Q: What are the two sequences?

A: The target is an ApeA N-terminal domain-containing protein from Sulfitobacter sp. EhC04: MTQELFMHFDPATSQNTRRLIPGYDQLEPRRLVRMFEFSLVWQLFEGRVFQSEDVAVRIQEYWYRGLHAEIAEQTAADFHFFKHRYQDADDATHRFDILLGDRGENLRLCIQSGLADDANDHQKTRACAAVCYRLRNNLFHGRKADYGFEEQDGNFERATHFMNTCLHVLV

The starting design is a 72-residue minibinder: MEDLTEEEQYRYIDYLFALHGAEVDGSEESREEVRSTVSEEDAEAALRFAQREGLSEIGSRFFREIIREIYH

In silico complex, binder last:
């Protein structure tokens, strides 16, 4: 696990977690709990859905093949939220570039194809999983999180719901 | 129980992130550090606070396992 992909948790700095979340003192406690839940549920999702495999590779090259219709049906609201935010809204291009950042360019086509009007259920669920992965990576890079937290609240809620749904259906 | 100050709420949130971070790290050094700064009683109080603020059943069960791993 590289420091650039995840929040670095150094034993010498474990009590200073709030310094790793820029704007911590300016966020409502409930929003911080939602961020905490997102990070916690991501850890379960990563372990049970990706099973020690490279997440980006698994998503891009051999995203799982079963139960996509059931997951897509139960996560339709999550999908439509992400589609609006990252494709259809007036500022979607800017938000999408922020989502991908420096290190997410390899997921651009995967997400774009899954948010397209003609995407099938497999593509839709894959795109949602890729969005969750990018949100997790961005959350703990620090500087992007500062100016995105108020705007990111809906993202965390929807991503957590998508991941919980996958966990319910697949585990 | 009913009305936590903002200071108390941020303190519980600090505990939540510290405990989760120690689990992610996985080393005995990080576990010992968090044990020395967060009592098991406070860890359980932080979990109850998170549940009040909407932590899901799946999240709650997983975090309870984290508490068990760190303190037992």
């Amino acid at each position: 696990m590289t420091q650039e992909l995840f929040m670095h948790f150094d034993p010498a700095t474990s009590q200073n977690t709030r310094r790793l979340i820029p704007g911590y003192d300016q966020l409502e406690p409930r929003r911080l709990v939602r961020m905490f839940e997102f990070s916690l549920v991501w850890q379960l999702f990563e372990g049970r859905v990706f099973q020690s495999e490279d997440v980006a590779v698994r998503i891009q090259e051999y995203w799982y093949r079963g139960l996509h219709a059931e997951i897509a049906e139960q996560t339709a609201a999550d999908f439509h939220f992400f589609k609006h935010r990252y494709q259809d809204a007036d500022d979607a291009t800017h938000r999408f570039d922020i989502l991908l950042g420096d290190r997410g360019e390899n997921l651009r086509l995967c997400i774009q194809s899954g948010l397209a009007d003609d995407a099938n259920d497999h593509q839709k669920t894959r795109a949602c999983a890729a969005v969750c992965y990018r949100l997790r990576n961005n959350l703990f890079h620090g500087r992007k999180a500062d100016y995105g937290f108020e705007e990111q609240d809906g993202n965390f809620e929807r991503a957590t719901h998508f991941m919980n749904t996958c966990l319910h259906v697949l585990v | 129980m009913e009305d936590l100050t903002e200071e108390e709420q941020y303190r519980y949130i600090d505990y939540l992130f510290a405990l989760h971070g120690a689990e992610v790290d996985g080393s005995e050094e990080s576990r010992e550090e968090v044990r020395s700064t967060v009592s098991e009683e406070d860890a359980e109080a932080a979990l109850r606070f998170a549940q009040r603020e909407g932590l899901s059943e799946i999240g709650s069960r997983f975090f309870r396992e984290i508490i068990r791993e760190i303190y037992h």

Q: Where do they meet?

A: The site is mostly helical, with a nonpolar stretch formed by target Y24, P29, L32, V33, F36 and L40. The binder's first helix lies along it, while its third and fourth helices and the loop between them reach target R30, E37, L44 and N164. All structures and binding effects here are computed, not measured.

Q: The first mutant combines F17A and A50E. Binder F17, in helix 1, rests against target T17, I21 and F36, while A50, in helix 3, grazes target V33. What happens?

A: Predicted affinity decreases sharply, and no reliable pose emerges. Losing the ring may leave a cavity, and glutamate may put a charge against a nonpolar surface. Either could be responsible.

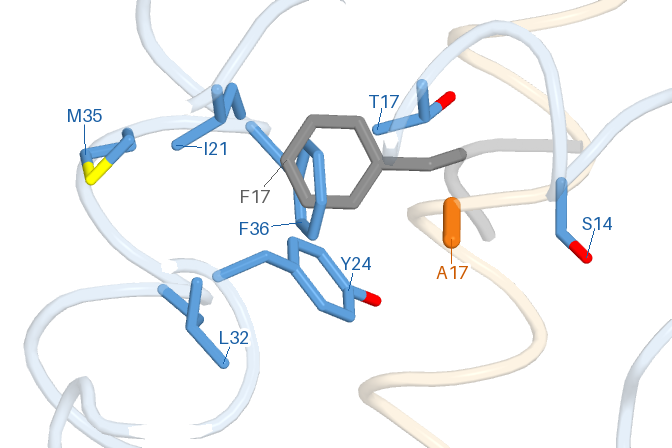
F17A near target T17, I21 and F36, with the old side chain gray, the new one orange and target residues blue. In every panel, a dashed line is a polar contact in that particular model; the text goes by what most predictions agree on, which may be fewer bonds.

Q: What about A18M with H20L, both in helix 1? A18 has no steady contact; H20 lies against target F36, S39 and L40 and hydrogen-bonds to Q43.

A: This mutant is predicted to bind more tightly and becomes the baseline. L20 keeps the packing without the hydrogen bond, M18 brushes target P11 and T13, and binder V24 gains contact with target Q43. Leucine plausibly suits this greasy patch better than histidine, though the swaps share the credit.

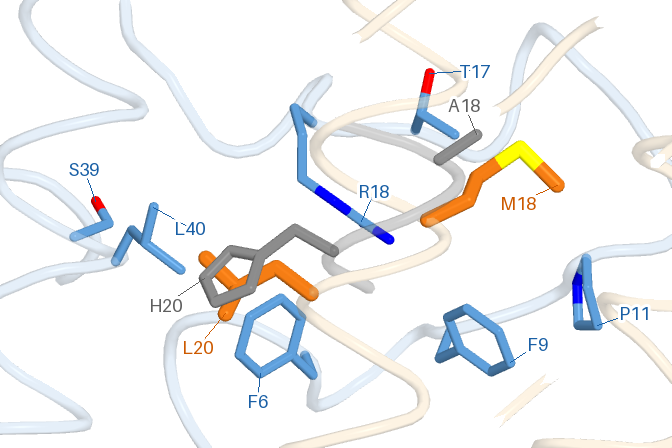
H20L and A18M with target P11, S39 and L40.

Q: And I13T with A50L? I13, in helix 1, nestles among target Y24, P29 and L32; A50 skims V33.

A: The prediction is much weaker binding, with no dependable pose. Threonine may be too polar for that cluster, or leucine too large for position 50.

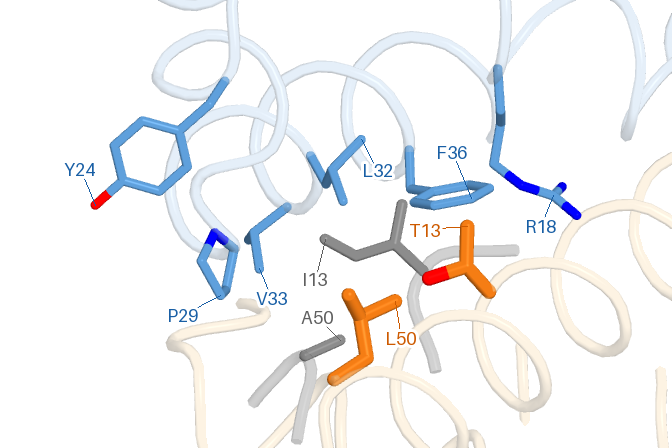
I13T and A50L with target Y24, P29, L32 and V33.

Q: Take E33D and E65M. E33, in helix 2, just reaches target A12, and E65, in helix 4, has no lasting contact.

A: Predicted affinity holds about steady, so the baseline stays. D33 settles against target A12 and binder D14 against target S14, while M65 remains out of contact. Both swapped positions seem peripheral.

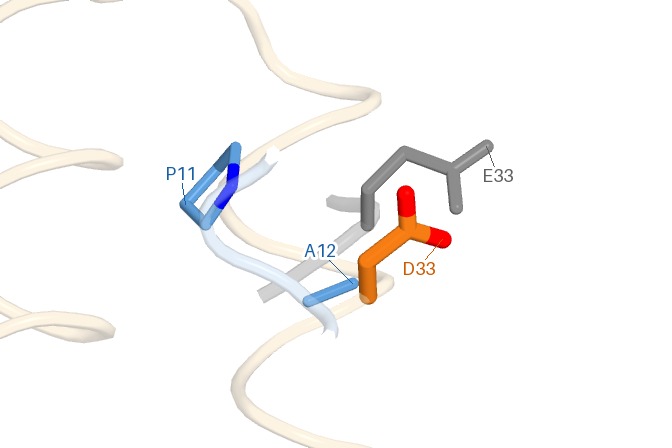
E33D beside target P11 and A12.

Q: How about Q9N and F17L in helix 1? Q9 leans on target P29, and F17 on I21 and F36.

A: The mutant is predicted to bind far more weakly, and its placement is uncertain. Both replacements of F17 accompany large losses, suggesting the ring matters, but the shortened side chain at 9 could contribute.

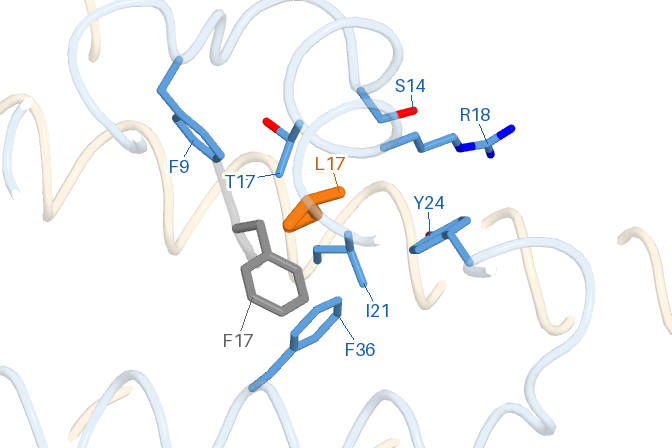
F17L among target T17, I21 and F36.

Q: What of G21V with A50M? G21, in helix 1, lightly touches target F9, as A50 does V33.

A: Predicted affinity decreases steeply, leaving no trustworthy pose. Glutamate, leucine and methionine at 50 all appear in much weaker predictions, so space there may be tight. Each comes with another swap, however, and valine at 21 could also crowd its neighbors.

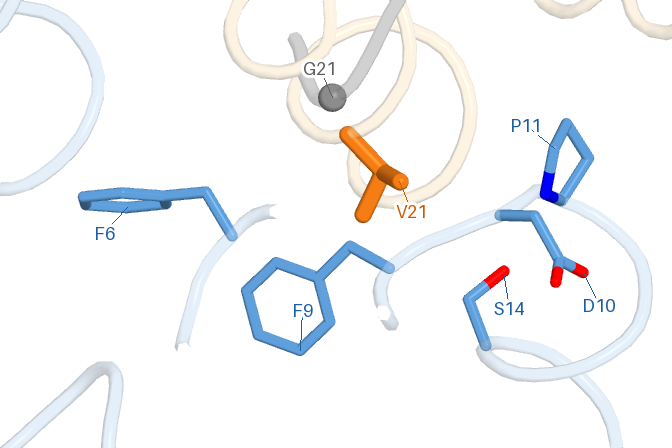
G21V near target F6 and F9.

Q: Consider Y10F and V24L in helix 1. Y10 contacts target Y24, P29 and L32 and hydrogen-bonds to the L27 backbone; V24 contacts target F6 and Q43.

A: Predicted binding is essentially unchanged, and neither swap is kept. F10 loses the hydrogen bond but retains the packing and adds target D25; L24 keeps only Q43. The tyrosine hydroxyl looks dispensable.

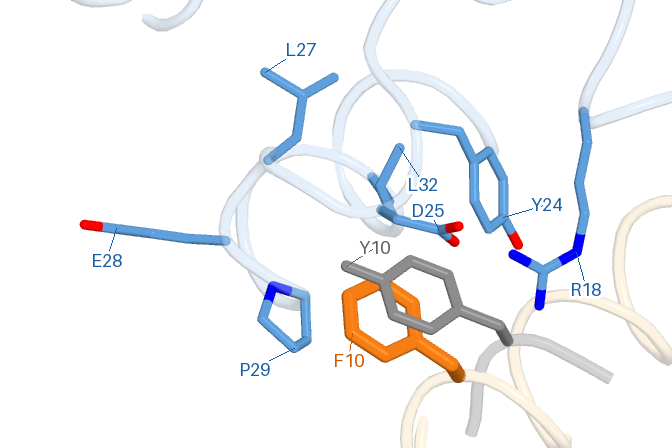
Y10F with target Y24, L27, P29 and L32.

Q: And L16Y with E53K? L16, in helix 1, sits against target F36, and E53, in helix 3, against V33.

A: Predicted affinity decreases greatly, with no credible pose. Tyrosine may be too bulky beside target F36, or lysine may be repelled by nearby target R30.

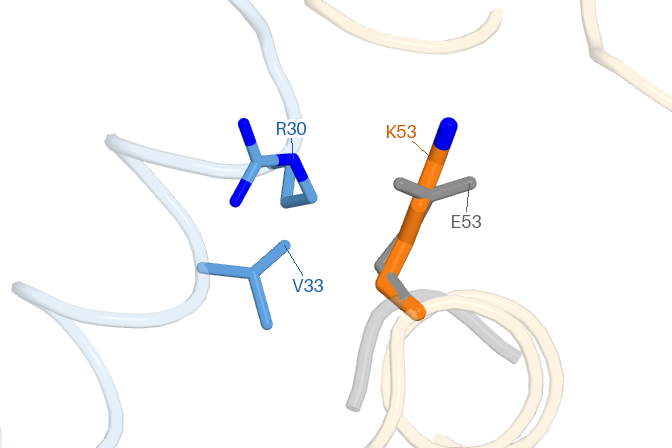
E53K, laid onto the earlier design's pose, with target R30 and V33.

Q: What do G59A and F63L do in helix 4? G59 grazes target E37 and L40, and F63 presses on F36 and L40.

A: Predicted affinity increases, making this the baseline. A59 also brushes target V41, and L63 keeps only F36. Binder E53 gains a backbone hydrogen bond with target R34, S56 bonds to target N164, and I58 reaches target L167. Alanine may steady the helix while the smaller leucine lets it reseat, though their effects cannot be separated.

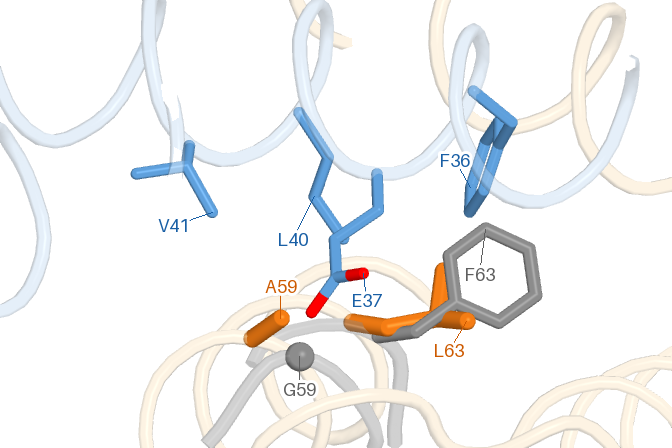
F63L and G59A with target F36, E37, L40 and V41.

Q: How about I13V and I58T? I13 touches target Y24, P29, L32 and V33; I58, in helix 4, touches N164 and L167.

A: The mutant is predicted to bind about as tightly, so the baseline stands. V13 loses target V33 and T58 loses L167, while binder A59 sits closer to target E37 and binder E33 nears the like-charged target D10. Position 13 apparently tolerates a smaller side chain that stays nonpolar.

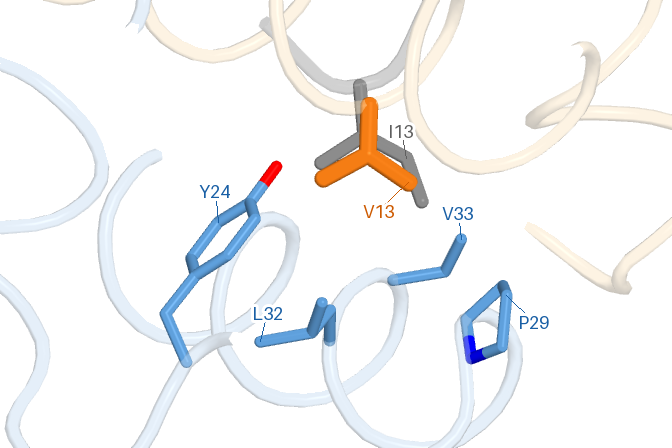
I13V among target Y24, P29, L32 and V33.

Q: Take E6L with E33K. E6, in helix 1, rests on target P29, and E33 now on target F9.

A: Predicted affinity hardly moves, and both are set aside. L6 still meets P29, while K33 has no steady contact. Neither negative charge seems necessary.

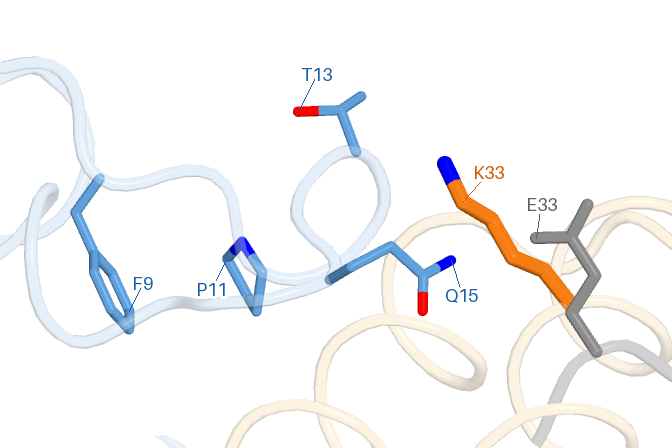
E33K near target F9 and P11.

Q: What about G21Y and A59Y? G21 now has no steady contact, and A59 skims target E37, L40 and V41.

A: This mutant is predicted to bind more weakly and is dropped. Y21 reaches target F6; Y59 contacts V41, L44 and N164, hydrogen-bonding to the last; binder L55 gains target L40. But binder S56 loses its hydrogen bonds to target E37 and N164. Perhaps the ring at 59 displaces that loop, although Y21 may contribute.

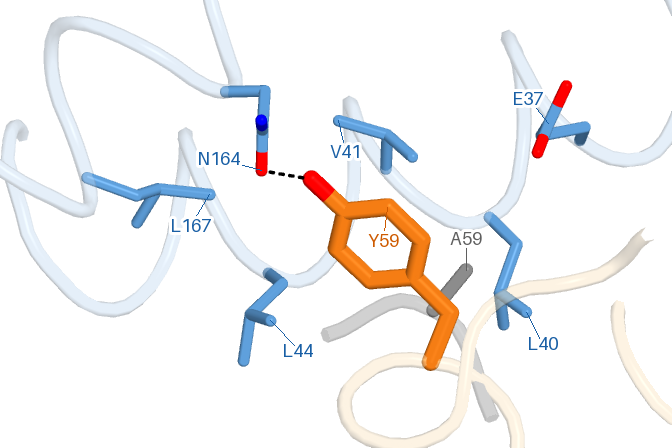
A59Y with target E37, V41, L44 and N164.

Q: And M18W with S30F? M18 now lies against target F9, while S30, in helix 2, has no consistent contact.

A: There is no clear change in predicted affinity, and the baseline remains. W18 only brushes target S14, while F30 meets P11. One contact may simply offset the loss of another.

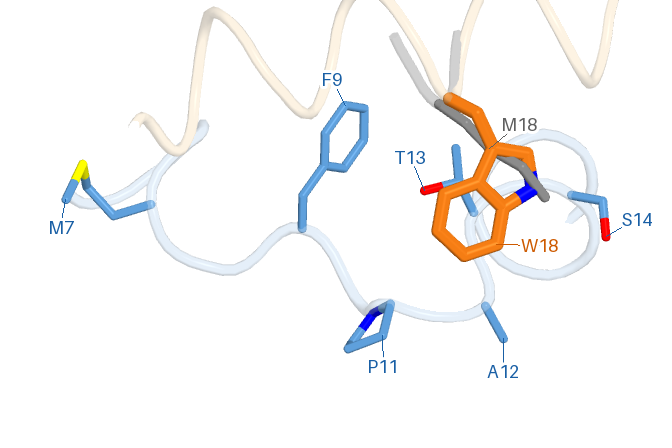
M18W near target F9 and S14.

Q: Consider V24I with E53K. V24 touches target F6 and Q43; E53 has a salt bridge to target R30, a backbone hydrogen bond with R34 and contact with V33.

A: Predicted binding stays level, so neither is adopted. I24 adds packing and a backbone hydrogen bond with target Q3, K53 keeps only V33, and binder A59 closes on target E37. This points toward L16Y as the earlier problem, though the baseline differs and I24 might be compensating.

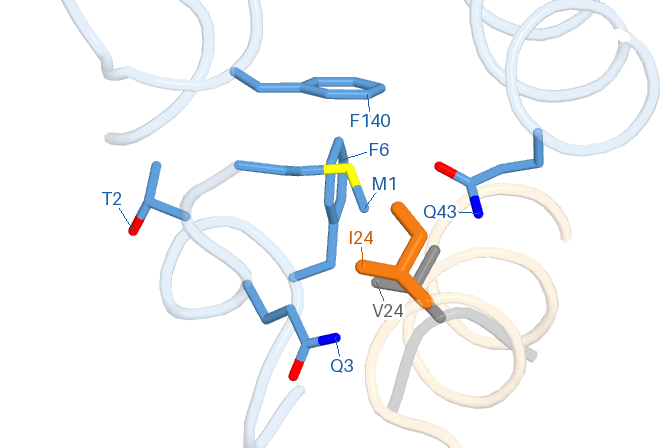
V24I with target Q3, F6 and Q43.

Q: What about Y10M and E33I? Y10 bonds to the target L27 backbone and touches P29 and L32; E33 touches target F9.

A: Predicted affinity is again similar, leaving the baseline in place. M10 contacts target Y24, P29 and L32, and I33 has no stable partner. Nonpolar packing seems sufficient at 10, even without a ring.

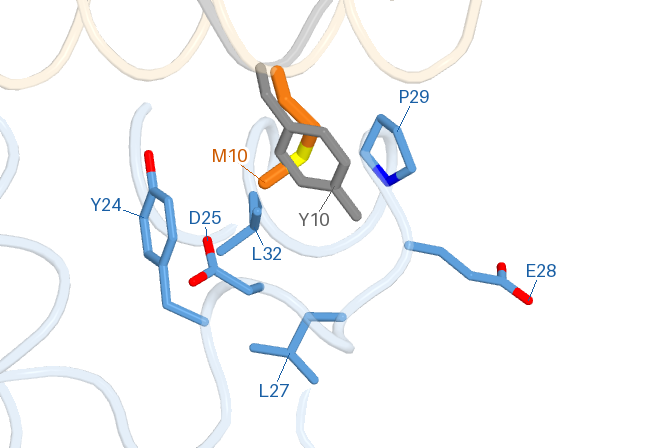
Y10M with target Y24, P29 and L32.

Q: Which design is best overall?

A: The one carrying A18M, H20L, G59A and F63L, predicted to bind far more tightly than the start, with a confidently modelled interface: MEDLTEEEQYRYIDYLFMLLGAEVDGSEESREEVRSTVSEEDAEAALRFAQREGLSEIASRFLREIIREIYH

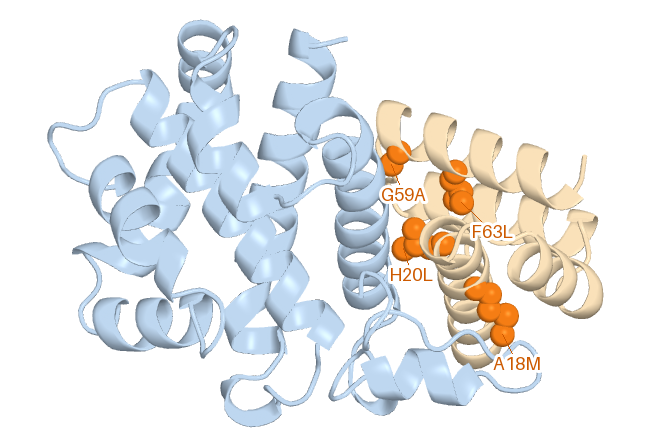
The final complex, with the target pale blue, the binder pale orange and the changed side chains as orange spheres.

Q: What does this target want from a binder?

A: The predictions favor nonpolar coverage from target Y24 to L40: a sizeable hydrophobic residue at binder 10, isoleucine or valine at 13, phenylalanine at 17, and leucines at 16, 20 and 63 around target F36. Binder L55 and F62 extend that surface, and D14 pairs with target R18, though none of these three is varied.

They also favor small residues at binder 21, 50 and 59, with S56 free to hydrogen-bond to target E37 and N164. Binder 6, 33 and 65 look permissive. Since all swaps come in pairs, the warnings are tentative: avoid shrinking 17, making 13 polar, or adding bulk at 16, 21, 50 or 59.